The target was the DUF1850 domain-containing protein from Aliicoccus persicus.

Target sequence: MLLFVFVYPFKQVVFEAEGYDNLYLFPGSFELHWVHSIEKEEWFEVYEVVDDSLLLSTSHFKTFGAGVPATSDKETYIEDGYVVYVIENQYEDMHLNVSKNVDTKVIQGDDEYLLYDWFDSYVSVKISIKRVPRIFRF

Starting minibinder sequence: HDRDRDRERLREVAEEALETAKEIAEQPDEEALFEAFLAALRALARRRGLRLEIYPDGARHAVIRSPDDDDRIYVQFIPSGGAIFRLA

A model of the two together, with the target as the first chain:
Amino acid sequence: MLLFVFVYPFKQVVFEAEGYDNLYLFPGSFELHWVHSIEKEEWFEVYEVVDDSLLLSTSHFKTFGAGVPATSDKETYIEDGYVVYVIENQYEDMHLNVSKNVDTKVIQGDDEYLLYDWFDSYVSVKISIKRVPRIFRF
Amino acid sequence: HDRDRDRERLREVAEEALETAKEIAEQPDEEALFEAFLAALRALARRRGLRLEIYPDGARHAVIRSPDDDDRIYVQFIPSGGAIFRLA
């Protein structure tokens, strides 16, 4: 039944924009990475798929401007040179601009996608969970 | 249902705010970019009758709330260009 697996709708993470081909991820943990084009510092977020929602688990920053907020209600810790904020918020969908001045990467396991290779600068990209046949990934 | 329509309204707000972020994306200074983005968000929230809470420290973000406080958009500022709007 391998052919059935290719045409049967399966849950996937979908990046889509009007007039562009979709980027599909398997329904599992993935990361969004941003690199400041001038500062070359990296910021990244870890997402998980929970049911039909996107869970932002943690946000990772190399540096902040003035100090760490003493009154922040988010749990924070230091790991591998990052200040890590524990977020744990669920979202139905996300919308972002893709700027070529910020190298936006999507990382899932060994796969790495530079978002600008898929969508032009400042295109509004929607990220959501959809059930899509695997054949659309090829 | 009323929730589905309210959520679609919030998606429209997200798209308008993203267009505004696009218009200010050429600011050379990260603080100037953030302040311009906040000013635009404040104007948008006022125009649409939405509440806006701003968290300027750490992971710089804002929360836009529907009048009923049932639905929220979480806005994350991206230095050097753009923003992420997350519908919760």

All structures and binding changes here were predicted by computer, and none was measured.

The first mutant changed binder Ala59 to Thr and Gly81 to Glu, both in loops. Ala59 had no steady contact, and Gly81 grazed target Ser99, Val102 and Tyr122. It ranked about level with the starting design, which remained the parent. Glu81 hydrogen-bonded to target Ser37 and Ser99, and Thr59 brushed the stretch around Pro69, but binder Pro79 lost target His36, perhaps offsetting any gain.

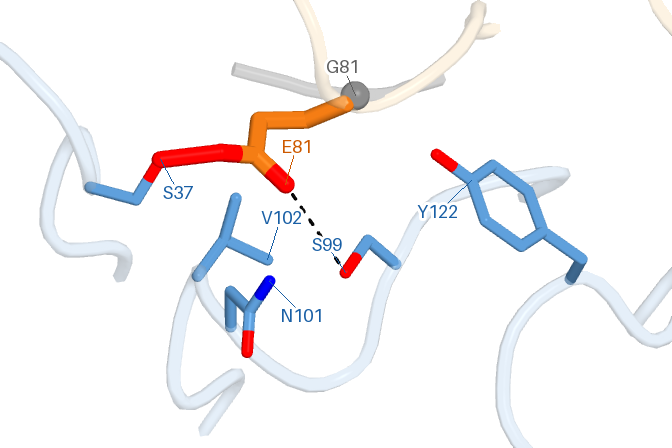
Gly81 to Glu near target Ser37, Ser99 and Val102, with the old side chain gray, the new one orange and target residues blue. Throughout, dashed lines are the polar contacts of just the one model drawn; the description keeps to bonds found in a majority of the models.

Binder Gly81 to Asn was paired with Ala83 to Asp. Ala83, in the fourth strand, shared a backbone hydrogen bond with target Asn97. The mutant scored far below the parent and was dropped. It could not be placed reliably on the target. A charge beside the paired backbones may have been costly, though either replacement could have been responsible.

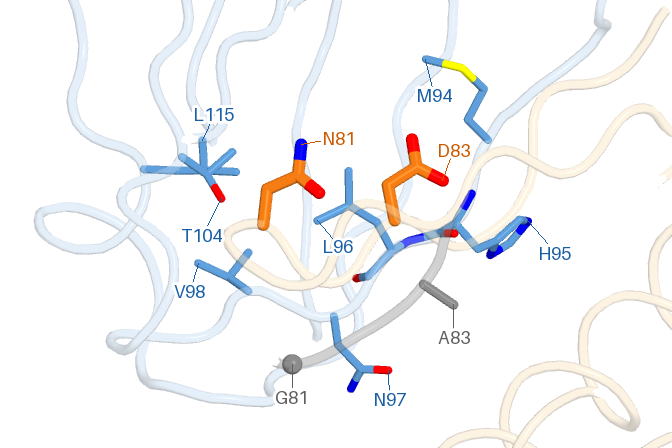
Ala83 to Asp and Gly81 to Asn, overlaid on the parent's pose near target Leu96, Asn97 and Val98.

Binder Ile84, which rested against target Trp34 and Leu96 from the same strand, became Trp. This was a far poorer predicted binder and was discarded. No dependable complex emerged, suggesting that the hydrophobic patch lacked room for an indole ring.

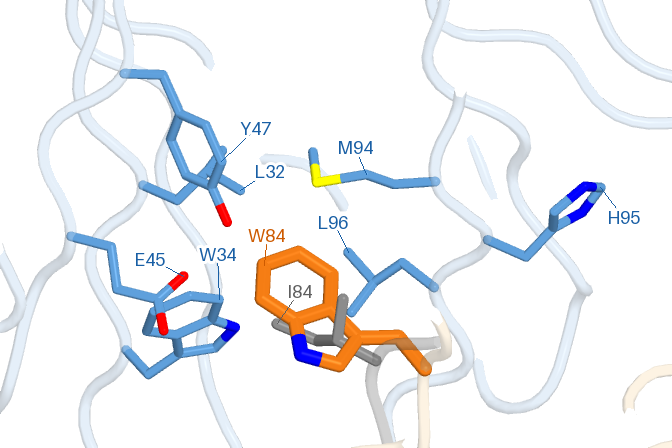
Ile84 to Trp beside target Trp34, Met94 and Leu96.

Next came binder Phe85 to Tyr. Phe85 lay against target His95 and hydrogen-bonded to it backbone to backbone. The prediction was essentially unchanged, and the parent stayed. Tyr85 kept both interactions, so the hydroxyl apparently added little.

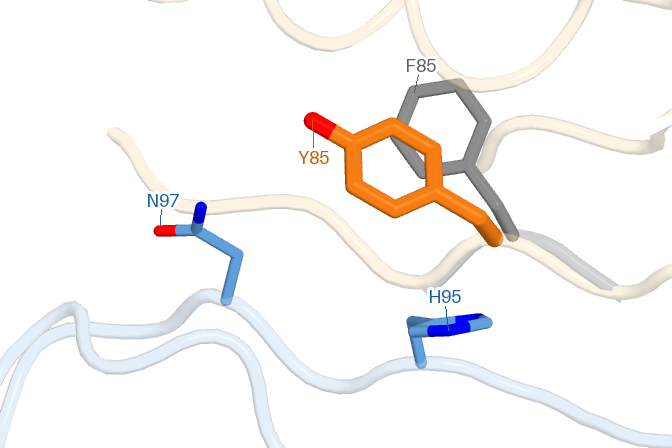
Phe85 to Tyr beside target His95 and Asn97.

Binder Ser80 to Glu altered a loop residue that only skimmed target His36, Ser99, Asn101, Val102 and Tyr122. The mutant came out far ahead in the prediction and became the parent. Glu80 hydrogen-bonded to target His36, packed against it and Ser99, Asn101 and Val102, and made a backbone hydrogen bond with Tyr122. The longer side chain probably reached across a gap that Ser had left open, bringing its carboxylate to the histidine.

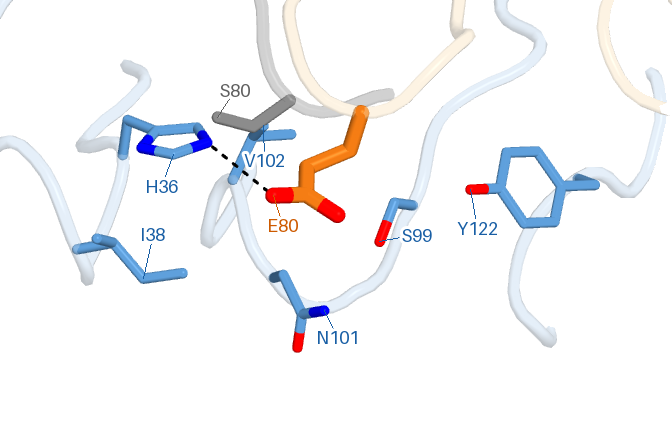
Ser80 to Glu among target His36, Ser99, Asn101, Val102 and Tyr122.

Binder Arg11 to Thr, in the first helix, accompanied Glu80 to Asn. Arg11 had leaned on target His95, and Glu80 had bonded to His36. The pair ranked far lower and was not kept. Thr11 still touched His95, but Asn80 retained only the backbone bond with target Tyr122. Asn was probably too short to replace Glu, although Thr11 may have contributed.

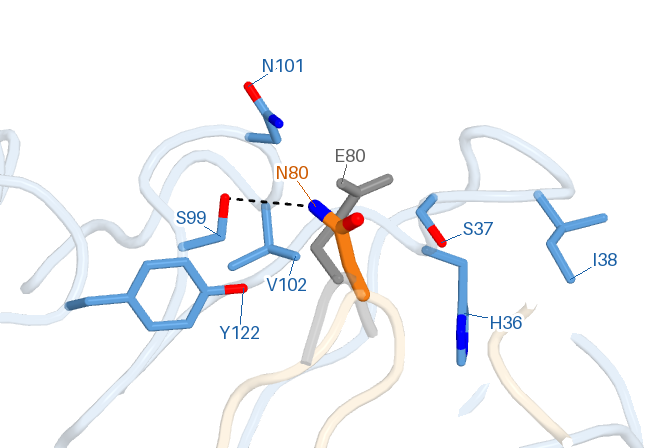
Glu80 to Asn near target His36, Val102 and Tyr122.

Another mutant combined binder Arg60 to Gln with Ala83 to Val. The loop residue Arg60 had touched target Ala66, and Ala83 had paired with Asn97. It scored below the parent and was set aside. Val83 preserved the backbone bond, while Gln60 had no lasting contact. Either that loss or the added bulk at 83 could have mattered.

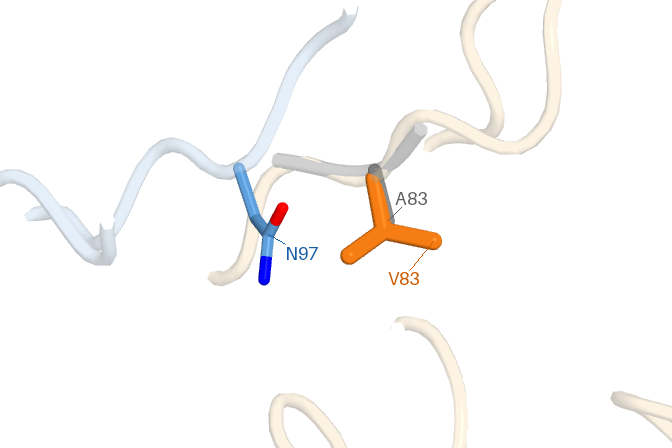
Ala83 to Val beside target Asn97.

Binder Ala14, a helix residue without a steady target partner, was replaced by Gln. The mutant was predicted to bind more weakly, so the parent stood. Gln14 packed against and hydrogen-bonded to target His95, but binder Arg11 left that residue and Arg3 lost its salt bridge to target Glu92. The new contact may merely have displaced existing ones.

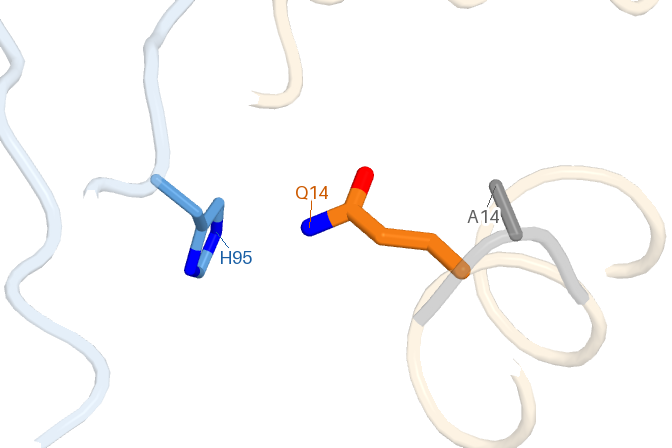
Ala14 to Gln beside target His95, with the parent overlaid on the mutant's pose.

Binder Glu8 to Tyr was tested with Arg86 to Gln. Glu8, in the helix, had no regular contact. Arg86, in the fourth strand, formed a salt bridge with target Glu45, hydrogen-bonded to Tyr47 and lay against Tyr91 and Met94. The mutant fell far behind in the prediction and was dropped. Its placement was uncertain. Losing Arg's charge and reach seemed the likelier cause, though the replacements were not separated.

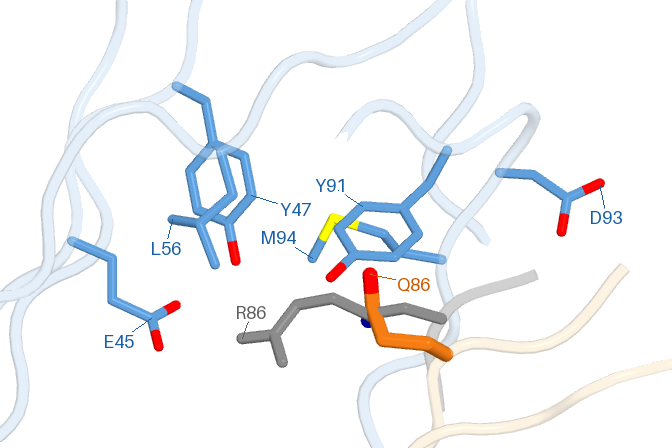
Arg86 to Gln, overlaid on the parent's pose near target Glu45, Tyr47, Tyr91 and Met94.

Binder Phe85, still against target His95, was changed to Tyr again, now in the Glu80 parent. It scored about the same and was not adopted. The packing and backbone bond persisted, suggesting that either ring served.

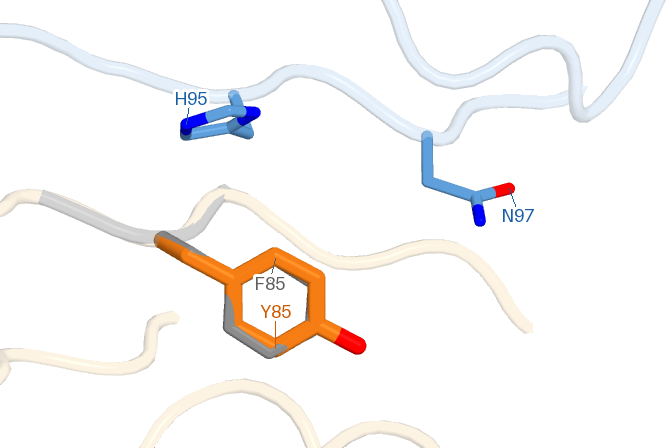
Phe85 to Tyr in the Glu80 parent, beside target His95 and Asn97.

Binder Glu15 to Tyr, in the helix, came with Glu80 to Phe. These glutamates had hydrogen-bonded to target Ser124 and His36, respectively. The result was a much poorer predicted binder and was discarded. Tyr15 bonded to target His95 instead, and Phe80 touched only Ile38. A nonpolar ring probably suited the largely polar site at 80 badly, but Tyr15 could have shared the blame.

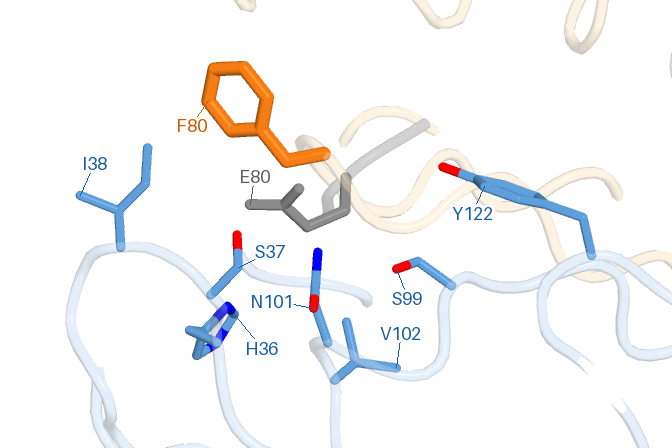
Glu80 to Phe near target His36, Ile38 and Val102.

Binder Arg86 to Met was combined with Leu87 to Phe. Arg86 had bonded to target Glu45 and Tyr47, while Leu87 packed against Asp93 and paired with the backbone of Glu92 and Asp93. The mutant ranked lower, and the parent was retained. Met86 kept the packing against target Tyr91 and Met94 but neither polar bond. Phe87 held the backbone pairing and shifted its packing to His95. The missing salt bridge was a plausible cause, though it was not isolated.

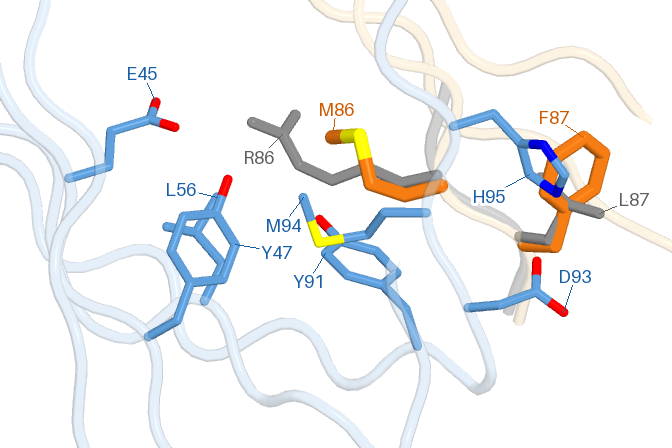
Arg86 to Met and Leu87 to Phe near target Glu45, Tyr47, Asp93 and His95.

The next replacements were binder Glu8 to Asp, at a position without steady contact, and Glu80 to Tyr, at the residue bonded to target His36. Together they scored far below the parent and were not kept. Asp8 also had no steady partner. Tyr80 rested on target His36 and Val102 without hydrogen bonds, suggesting that packing alone could not replace the carboxylate.

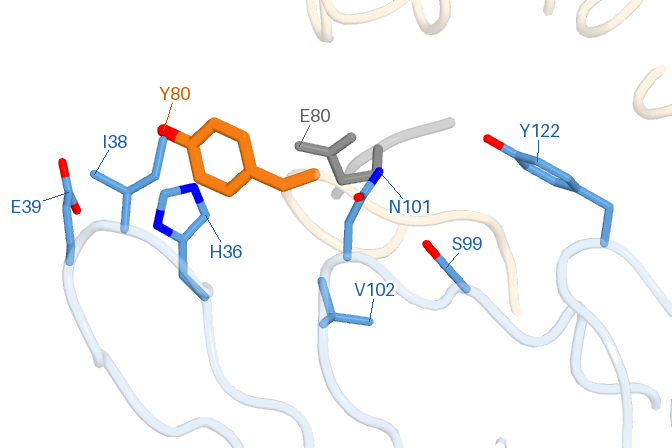
Glu80 to Tyr near target His36, Asn101 and Val102.

Binder Arg86, the partner of target Glu45 and Tyr47, was changed to Pro. The mutant was predicted to bind far more weakly and was dropped. No convincing arrangement with the target was found. Pro removed the charge and, lacking a backbone NH, probably disturbed the strand too.

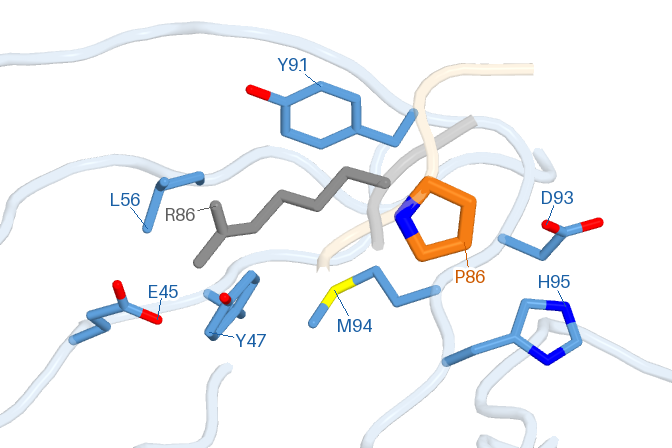
Arg86 to Pro, overlaid on the parent's pose near target Glu45, Tyr47 and Tyr91.

Binder Phe85 to Val replaced the ring lying against target His95. It came out behind in the prediction, leaving the parent in place. Val85 kept the backbone bond but lost the packing, presumably because it was too short.

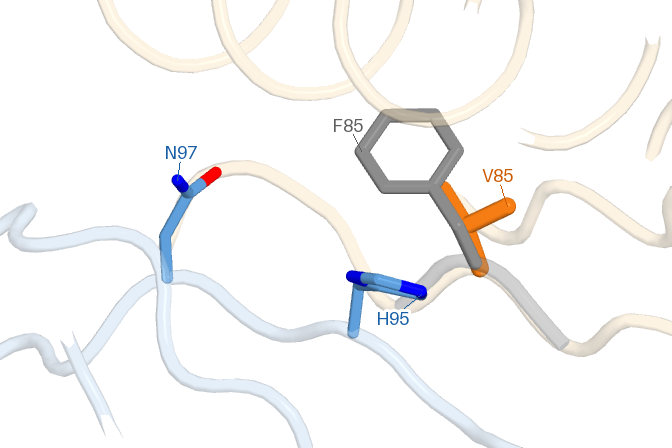
Phe85 to Val beside target His95 and Asn97.

Binder Ala83 to Gln and Phe85 to Tyr changed the residues paired with target Asn97 and His95. The mutant ranked far lower and was set aside. Both backbone bonds survived. Since Tyr85 alone had been neutral in this parent, Gln83 was the likely cause. Binder Arg3 lost target Glu92 and Glu15 lost Ser124, but the contacts did not explain so large a drop.

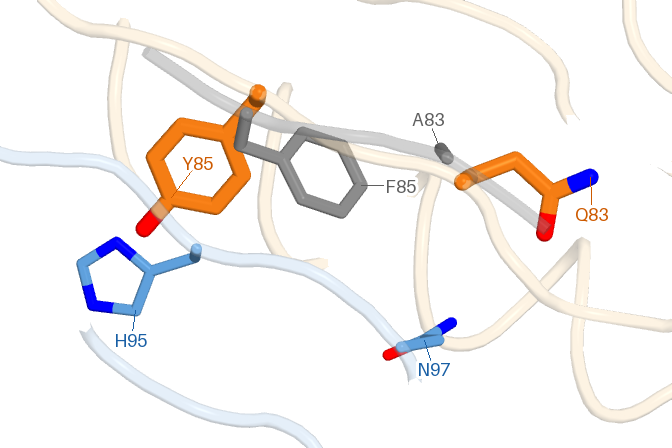
Ala83 to Gln and Phe85 to Tyr beside target His95 and Asn97.

Binder Glu15 to Asp was paired with Leu87 to Gly. Glu15 had bonded to target Ser124, and Leu87 had covered Asp93. This was a far poorer predicted binder and was discarded. Asp15 bonded to target Asn97 instead, while Gly87 kept the backbone pairing without the packing. Gly may have loosened the strand's end, although Asp15 could not be excluded.

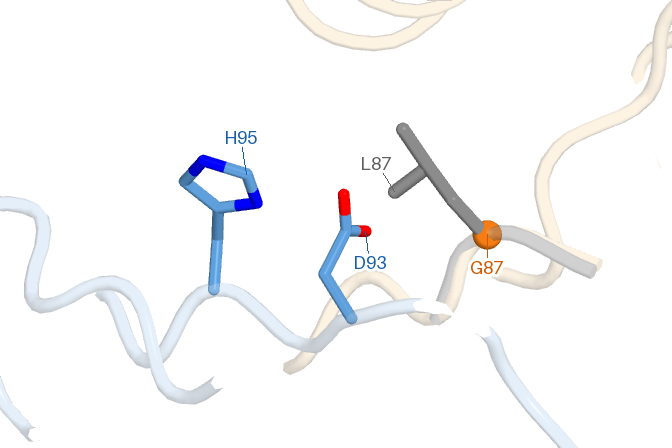
Leu87 to Gly beside target Asp93 and His95.

Binder Phe85, which packed against and paired with target His95, next became Thr. The mutant scored far below the parent and was dropped. It yielded no trustworthy complex. Like Val, Thr lacked a ring, and its polarity may have made it a poorer fit still.

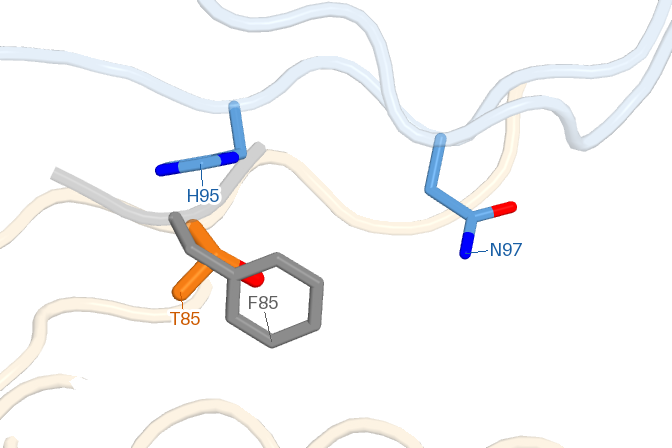
Phe85 to Thr, overlaid on the parent's pose beside target His95 and Asn97.

Binder Ala59 to Arg was combined with Gly82 to Gln. Ala59 had no steady contact, and Gly82, in the fourth strand, grazed target Asn97, Val98 and Tyr122. The mutant was predicted to bind far more tightly and was carried forward. Gln82 hydrogen-bonded to target Thr104 and the backbone of Asn97 and Ser99, and packed against Asn97, Val98, Ser99 and Val102. Arg59 only brushed target Gly67 and Pro69. An amide filling vacant space, able to both donate and accept hydrogen bonds, was the likelier source of the gain, though neither replacement was tested alone.

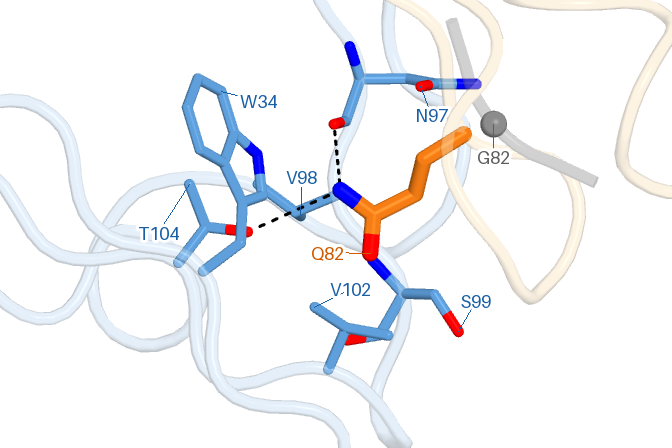
Gly82 to Gln among target Asn97, Val98, Ser99, Val102 and Thr104.

That mutant was the best design overall, ranking far higher than the start with a confidently predicted interface. It carried Ala59 to Arg, Ser80 to Glu and Gly82 to Gln.

Final sequence: HDRDRDRERLREVAEEALETAKEIAEQPDEEALFEAFLAALRALARRRGLRLEIYPDGRRHAVIRSPDDDDRIYVQFIPEGQAIFRLA

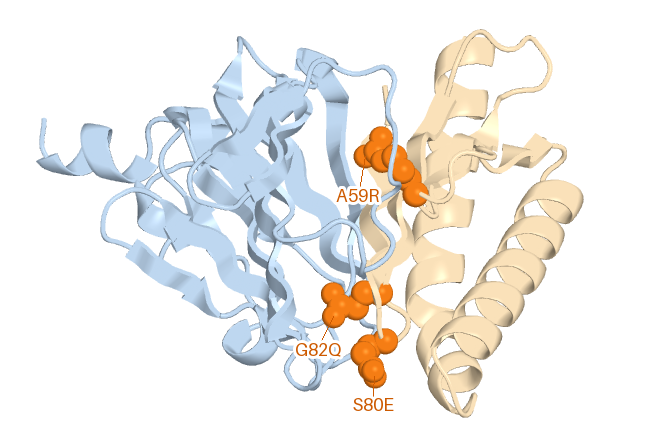
The final complex, with the target pale blue, the binder pale orange and side chains that differ from the start as orange spheres.

The predictions favored a binder strand paired with the target's backbone from Glu92 to Asn97, with long polar side chains at its start. These were Glu80 for target His36 and Asn101 and, less certainly, Gln82 for the backbone near Ser99 and for Thr104. Along the strand they favored a small Ala83, an aliphatic Ile84 against target Met94 and Leu96, Phe or Tyr at 85 near His95, Arg86 for Glu45 and Tyr47, and Leu87 over Asp93. Binder Ile78 covered target Trp34 and Trp43, while Arg7 and Arg11 in the helix met the acidic Glu92 and Asp93.

The single replacements to avoid in the binder were Gln14, Trp84, Val or Thr at 85, and Pro86. On evidence from paired replacements, the predictions also disfavored short or aromatic residues at 80, larger residues at 83, uncharged residues at 86 and Gly87.